Side-chain replacements in a minibinder against galactoside O-acetyltransferase

The target was galactoside O-acetyltransferase, an enzyme that transfers an acetyl group from acetyl-CoA to galactosides. Its site was a mostly helical surface, rich in aliphatic and aromatic side chains, with positively charged arginines among them.

Target sequence: MRRIERFPSPGEKNSMQYFSRIVGLPRLSFNFLILSFCRYLPWLGLKNWLYRRLLNVQIGKNVSVGLMAMFDVFFPQLISIGENSIIGYNATVLTHEFLVREYRKGRVEIGRGVVIGNSTVILPGVSIGDGAVVGACSLVNKDIPAGVLAAGVPARVIRVLKDED

Starting binder, 88 residues: SSPAEIARRLRPLAREAIEFGKGFAPKFATFVAEGQAKLENEDKMSDEEDRRTEARLDRMAKQLKKDFLEFFAHIMRKFNKVMREANN

The two are predicted to dock like this:
Amino acid sequence: MRRIERFPSPGEKNSMQYFSRIVGLPRLSFNFLILSFCRYLPWLGLKNWLYRRLLNVQIGKNVSVGLMAMFDVFFPQLISIGENSIIGYNATVLTHEFLVREYRKGRVEIGRGVVIGNSTVILPGVSIGDGAVVGACSLVNKDIPAGVLAAGVPARVIRVLKDED
Amino acid sequence: SSPAEIARRLRPLAREAIEFGKGFAPKFATFVAEGQAKLENEDKMSDEEDRRTEARLDRMAKQLKKDFLEFFAHIMRKFNKVMREANN
């Protein structure tokens, strides 16, 4: 379903308790500093340049990342966003998950000309096809085909989009 | 060791972190400003000027990351030493 790698928790505690063994605390702190700065930066071009240069996020030309959007702190480099896409206000793009007995890691691939609605959460290991629109407040837990409108928790395809959409 | 005593031994580390931040913040601000200037002037730059500017900005980005990671690792080692000695 999702393209994820699974790793057992390093010990008897829940996997989040071992976070510093997964990505060292200095790198996590650096990533968090940069992500926190970018969350509140309104200059779209500058924001994308910082994501690319300091966090190795693959961001295409003319991507608009809204205010308060949050990219994964652990593996931001596993995120790719195709040109001309919009990441709505307060959207969250995750490339890791902590669970009690395991943690997970997976790439997120967002295509060209995609719209991610405000406050939508994208889980690790999914692809969103070119031209798709994901409605606000959705949970993307599986691949979204190109050129569709999807929404909900979990997100489901609502209809195929036409040129006038 | 008591909480108050541990706090006293950690205070110099807090001062080091503040001094690092005073040096790091203007370097980060300069990098951001030069990145913005490059973006605003892209259509005025020759291909060679663009490549030279990108190379310089890449070096600045690498140095910022290196400085941050080295300082954070340094502080972690000192913190761990204080905590180790407090538990013994």

The site comprised two stretches of the target, Leu25 to Phe37 and Gly45 to Asn56, and the binder laid two helices against them. Each round made one or two replacements in the parent, meaning the best design up to that point. All structures, and every gain or loss of binding described here, came from computation and were not checked by experiment.

Round 1. Two replacements were made in the binder's second helix, Glu54 to Tyr and Phe72 to Trp. Glu54 had formed a salt bridge with target Arg53, and Phe72 had rested against target Leu25, Pro26 and Ser29. The predicted effect was strongly negative, and the starting design remained the parent. The variant could not be placed reliably on the target, so there were no new contacts to inspect. Losing the charge pair, crowding from the larger indole ring, or both could have been responsible.

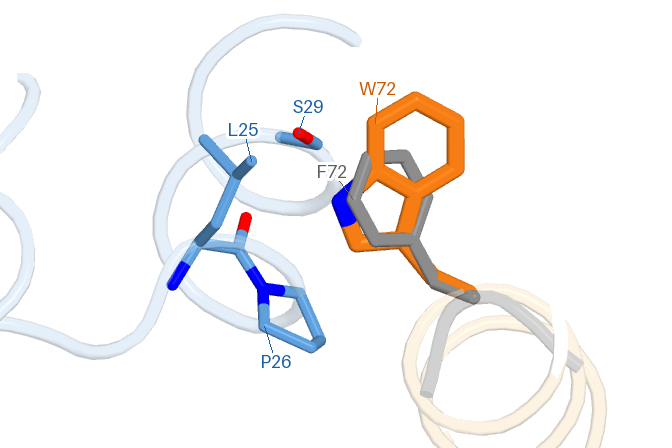
Binder Phe72 to Trp beside target Leu25, Pro26 and Ser29, with the old side chain gray, the new one orange and target residues blue. These views use one predicted model apiece and draw its polar contacts as dashes; the description keeps to bonds found in a majority of the models.

Round 2. Binder Glu54, the salt-bridge partner of target Arg53, was changed to Gln on its own. This had a negative predicted effect and was not kept. No dependable bound structure emerged. Glutamine is nearly the same size and shape as glutamate but is neutral, which suggested that the negative charge facing the arginine was what mattered.

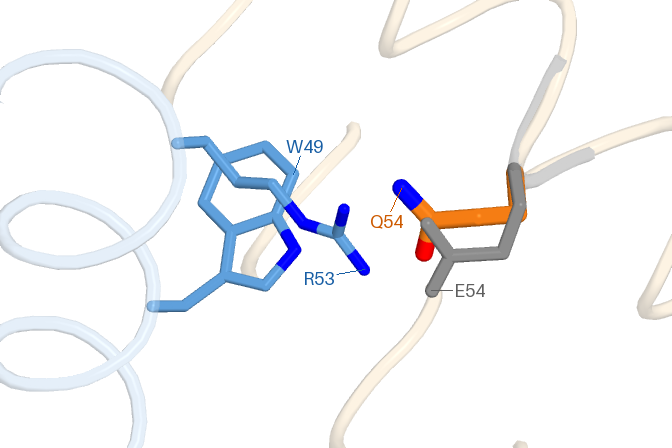
Binder Glu54 to Gln, with target Trp49 and Arg53.

Round 3. The binder received Glu54 to Asp and Phe72 to Ala, altering both the partner of target Arg53 and the ring that lay on target Leu25, Pro26 and Ser29. The predicted effect was positive, and this variant became the parent. Asp54 kept the salt bridge despite being one methylene shorter, while Ala72 reached only Pro26. The large ring was apparently dispensable, although the gain could not be assigned to either replacement alone.

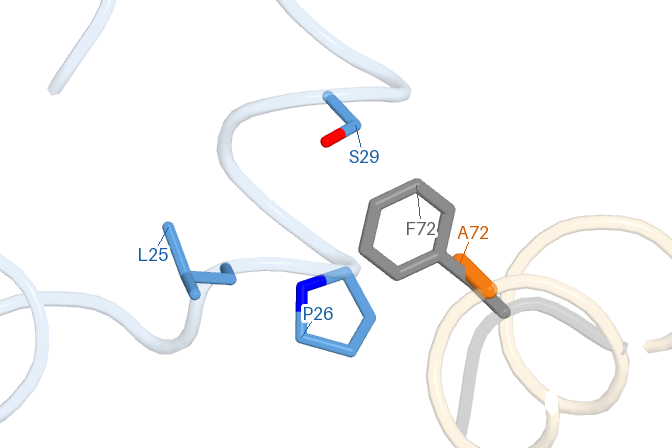
Binder Phe72 to Ala, with target Leu25, Pro26 and Ser29.

Round 4. In the binder's first helix, Phe28 to Met was paired with Gly35 to Tyr. Phe28 had packed against target Ile34 and Phe37, and Gly35 had only grazed target Leu46 and Trp49. The pair was dropped after a strongly negative predicted effect, with the binding arrangement left uncertain. Glycine lets helices approach closely, so a tyrosine there may have had no room. Trading a flat ring for flexible methionine may also have loosened the packing.

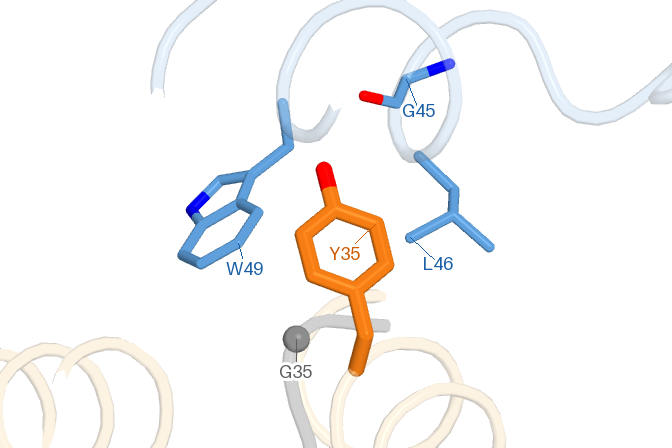
Binder Gly35 to Tyr, with target Gly45, Leu46 and Trp49.

Round 5. Each binder helix took one replacement, Val32 to Tyr and Met76 to Ala. Val32 had touched target Leu46, and Met76 had lain against target Leu25 and Pro26. The predicted effect was negative by a wide margin, so the parent stood. Without a trustworthy model of the complex, the cause stayed open. Tyrosine may have been too bulky for the space valine occupied, and alanine may have been too short to reach the target.

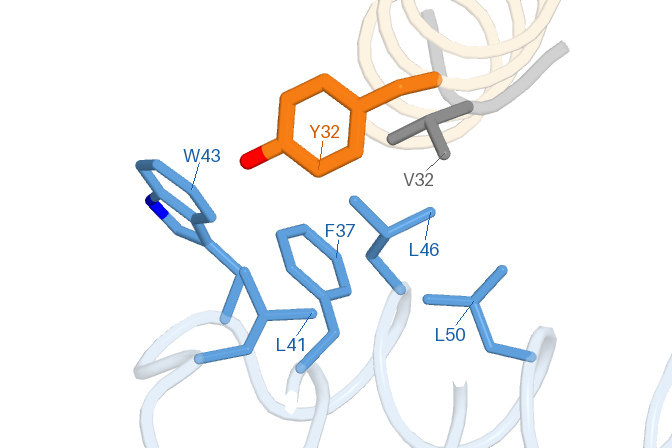
Binder Val32 to Tyr, with target Phe37, Leu41, Trp43, Leu46 and Leu50.

Round 6. The only replacement was binder Leu39 to Ala, at a position that had contacted target Gly45, Leu46 and Trp49. Its predicted effect was strongly negative, and leucine was retained. The variant found no convincing position on the target. Since alanine suits a helix well, the likelier explanation was the loss of the branched hydrocarbon that had covered this nonpolar patch.

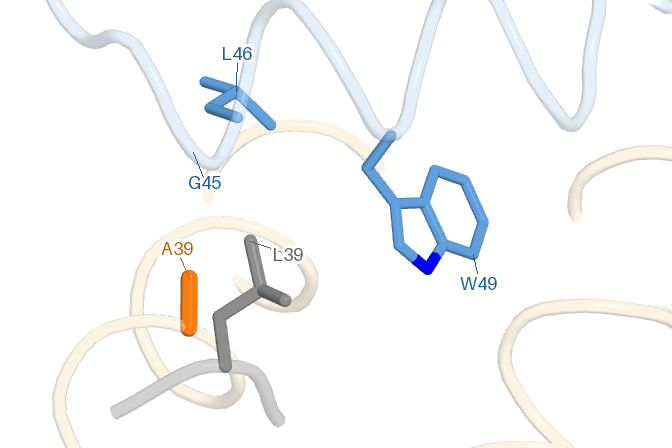
Binder Leu39 to Ala, with target Gly45, Leu46 and Trp49.

Round 7. Binder Met76, which had rested on target Leu25 and Pro26, was changed to Glu. The predicted effect was positive, and Glu76 was carried forward. It still packed against Leu25 but no longer against Pro26, and it formed no salt bridge, so the contacts did not explain the gain. Possibly its methylene groups supplied enough packing while its charge suited a partly exposed position near an arginine-bearing surface.

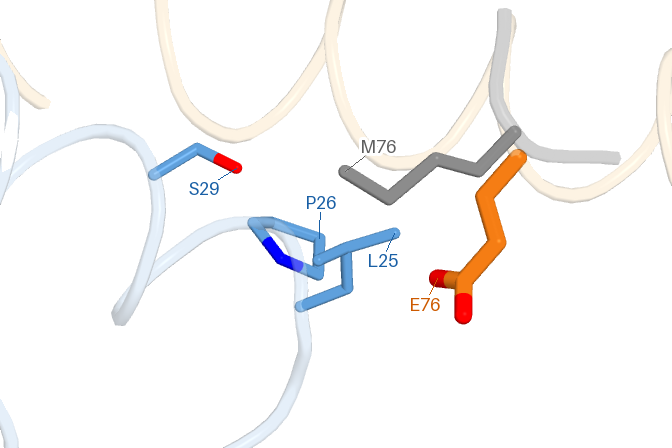
Binder Met76 to Glu, with target Leu25, Pro26 and Ser29.

Round 8. Leu39 to Ser and Phe68 to Leu were made together in the binder. Leu39 had covered target Gly45, Leu46 and Trp49, while Phe68 had sat against target Ser29, Phe30 and Leu33. A large negative predicted effect left the parent unchanged, and the complex could not be modelled with confidence. Small, polar serine probably gave up the same packing as alanine had in round 6. Any additional cost of leucine at position 68 could not be separated out.

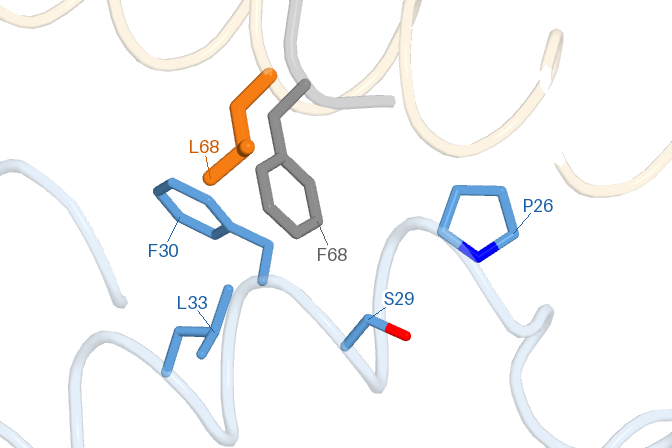
Binder Phe68 to Leu, with target Pro26, Ser29, Phe30 and Leu33.

Round 9. The binder replacements were Phe28 to Tyr and Leu69 to Ile. The old residues had contacted target Ile34 and Phe37, and target Pro26 and Arg27, respectively. The predicted effect was about neutral, and neither was adopted. Both new side chains kept the same partners. Preserving an aromatic ring at one position and a branched hydrocarbon at the other seemed to be enough to maintain the fit.

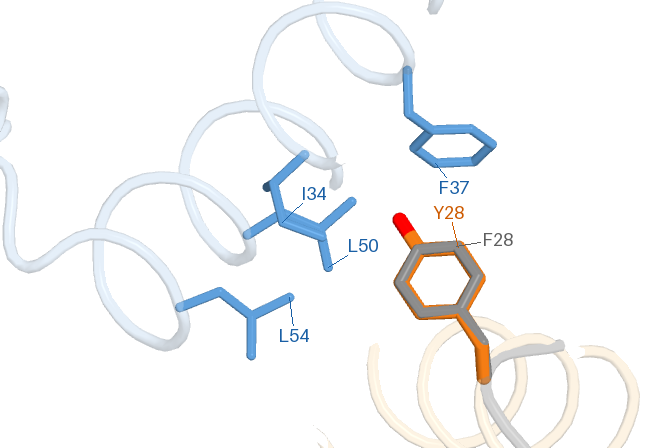
Binder Phe28 to Tyr, with target Ile34, Phe37, Leu50 and Leu54.

Round 10. Binder Lys38, whose positive charge had sat near that of target Arg53, was changed to Phe. With a positive predicted effect, the variant took over as parent. Phe38 made only glancing contact with target Trp49 and Arg53. The benefit therefore probably owed more to removing repulsion between like charges than to new packing, though no other residue was tried there to test this.

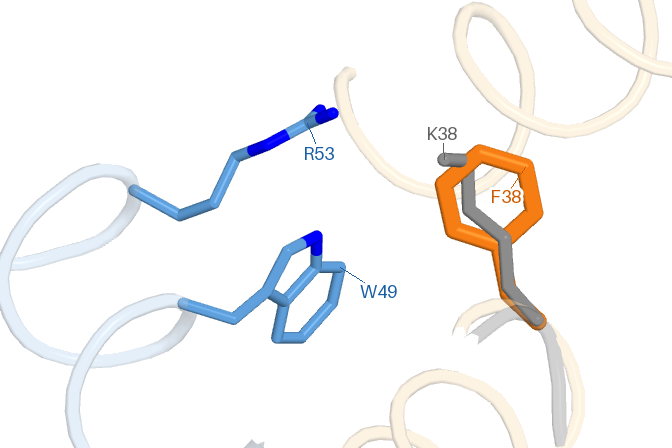
Binder Lys38 to Phe, with target Trp49 and Arg53.

Round 11. Phe68 to Thr replaced the binder ring that had lain against target Ser29, Phe30 and Leu33. The predicted effect was strongly negative, and the parent kept its phenylalanine. Thr68 reached only Phe30. A short, beta-branched side chain likely could not span the surface that the ring had covered, and threonine is also less favorable within a helix.

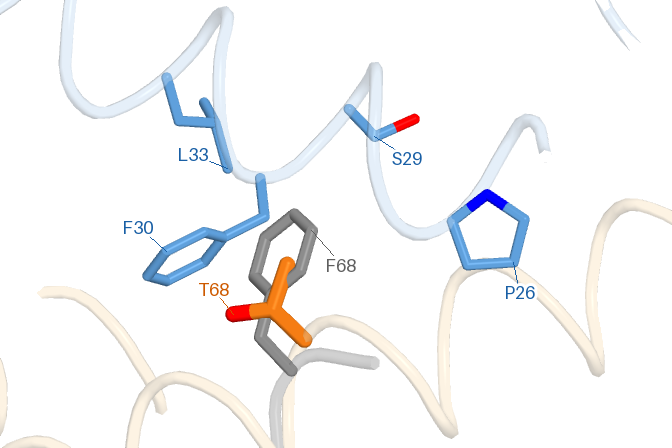
Binder Phe68 to Thr, with target Pro26, Ser29, Phe30 and Leu33.

Round 12. Binder Val32, which in this parent packed against target Phe37 and Leu46, was changed to Asn. The replacement was rejected on a large negative predicted effect. Asn32 merely brushed target Phe37, Leu46 and Leu50, and binder Gln36 and Leu39 both lost their packing against Leu46. Binder Leu39 gained contact with target Gly45, and binder Lys65 gained a hydrogen bond to the backbone of target Leu54, but these evidently did not compensate. A polar amide among hydrophobic groups probably unsettled the neighboring contacts along with its own.

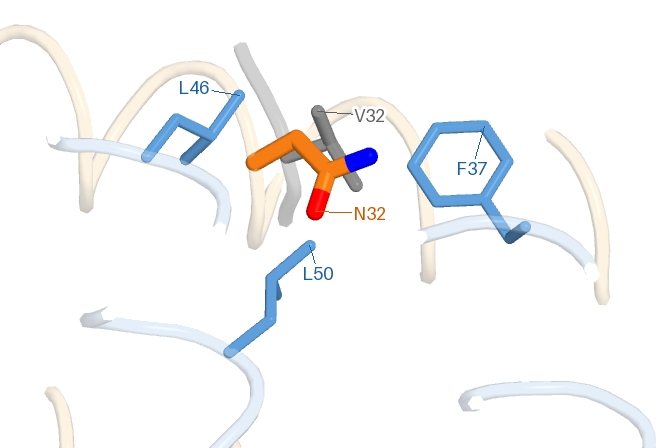
Binder Val32 to Asn, with target Phe37, Leu46 and Leu50.

Round 13. Lys65 to Glu was combined with Leu69 to Trp in the binder's second helix. Lys65 had leaned on target Phe30, and Leu69 on target Pro26 and Arg27. Together they had a strongly negative predicted effect and were discarded. Glu65 kept the Phe30 contact and added a salt bridge with Arg27, whereas Trp69 packed only against Pro26. The bulky indole may have fitted poorly, but neither replacement was tested alone. A new salt bridge was thus no guarantee of better predicted binding.

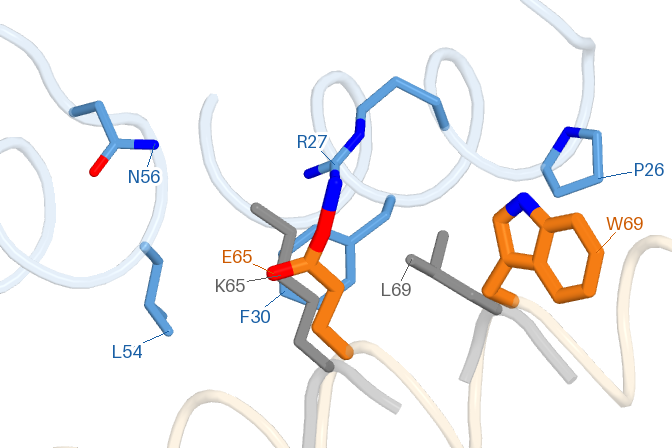
Binder Lys65 to Glu and Leu69 to Trp, with target Pro26, Arg27, Phe30, Leu54 and Asn56.

Round 14. Two binder rings were changed, Phe24 to Trp and Phe68 to Tyr. Phe24 had scarcely reached target Leu33, while Phe68 had covered target Ser29, Phe30 and Leu33. The predicted effect was positive, and both entered the parent. Trp24 now packed against Leu33, and Tyr68 kept the old ring's contacts while adding a hydrogen bond to Ser29. Binder Lys65 also gained a hydrogen bond to the backbone of target Leu54. Fuller packing and the added polar contacts could each have helped, and their shares remained unknown.

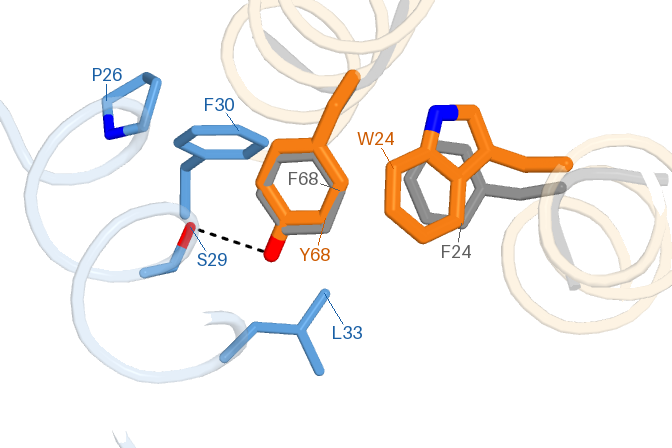
Binder Phe68 to Tyr and Phe24 to Trp, with target Pro26, Ser29, Phe30 and Leu33.

Round 15. Binder Ala72, in contact with target Pro26, was changed to Val. The predicted effect was essentially neutral, so alanine stayed. Val72 reached target Leu25 as well as Pro26. Consistent with round 3, extra nonpolar contact from this position appeared to be worth little.

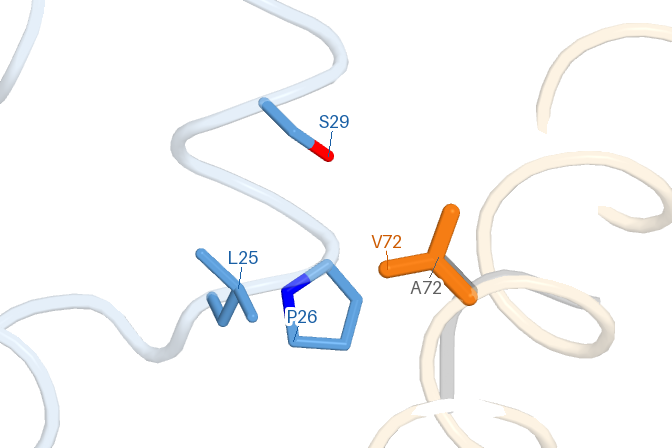
Binder Ala72 to Val, with target Leu25, Pro26 and Ser29.

The best design overall was the one from round 14, with predicted binding far better than that of the start. It carried Phe24 to Trp, Lys38 to Phe, Glu54 to Asp, Phe68 to Tyr, Phe72 to Ala and Met76 to Glu, and its interface was modelled with confidence.

Final binder sequence: SSPAEIARRLRPLAREAIEFGKGWAPKFATFVAEGQAFLENEDKMSDEEDRRTDARLDRMAKQLKKDYLEFAAHIERKFNKVMREANN

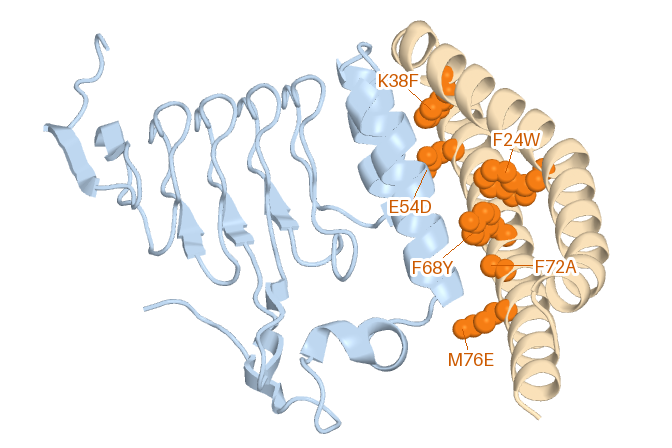
The whole final complex, with the target pale blue, the binder pale orange and the side chains that differ from the start as orange spheres.

On the binder's first helix, the predictions favored a hydrophobic face with closely matched side-chain sizes. Aliphatic Val32 and Leu39 were preferred against the patch formed by target Phe37, Leu46 and Trp49. Either Phe or Tyr served at position 28, against target Ile34 and Phe37, and the best design placed Trp24 on target Leu33. Binder Phe31 and Gln36, like Leu57 on the second helix, also contributed contacts but were never varied.

On the second helix, the predictions favored an aromatic ring at position 68, across target Ser29, Phe30 and Leu33, with Leu or Ile at 69. A small residue sufficed at 72, and Glu was preferred to Met at 76. Around target Arg53, they favored an acidic residue at binder position 54 and uncharged Phe over Lys at 38.

The clearest changes to avoid in the binder, according to the predictions, were shortening Leu39, putting a polar residue at 32, removing the ring at 68 and neutralizing the charge at 54. Large aromatics at 32, 35, 69 and 72 also appeared only in designs predicted to bind far worse, apart from the starting Phe72, but each was introduced with a second replacement, so that warning was less certain.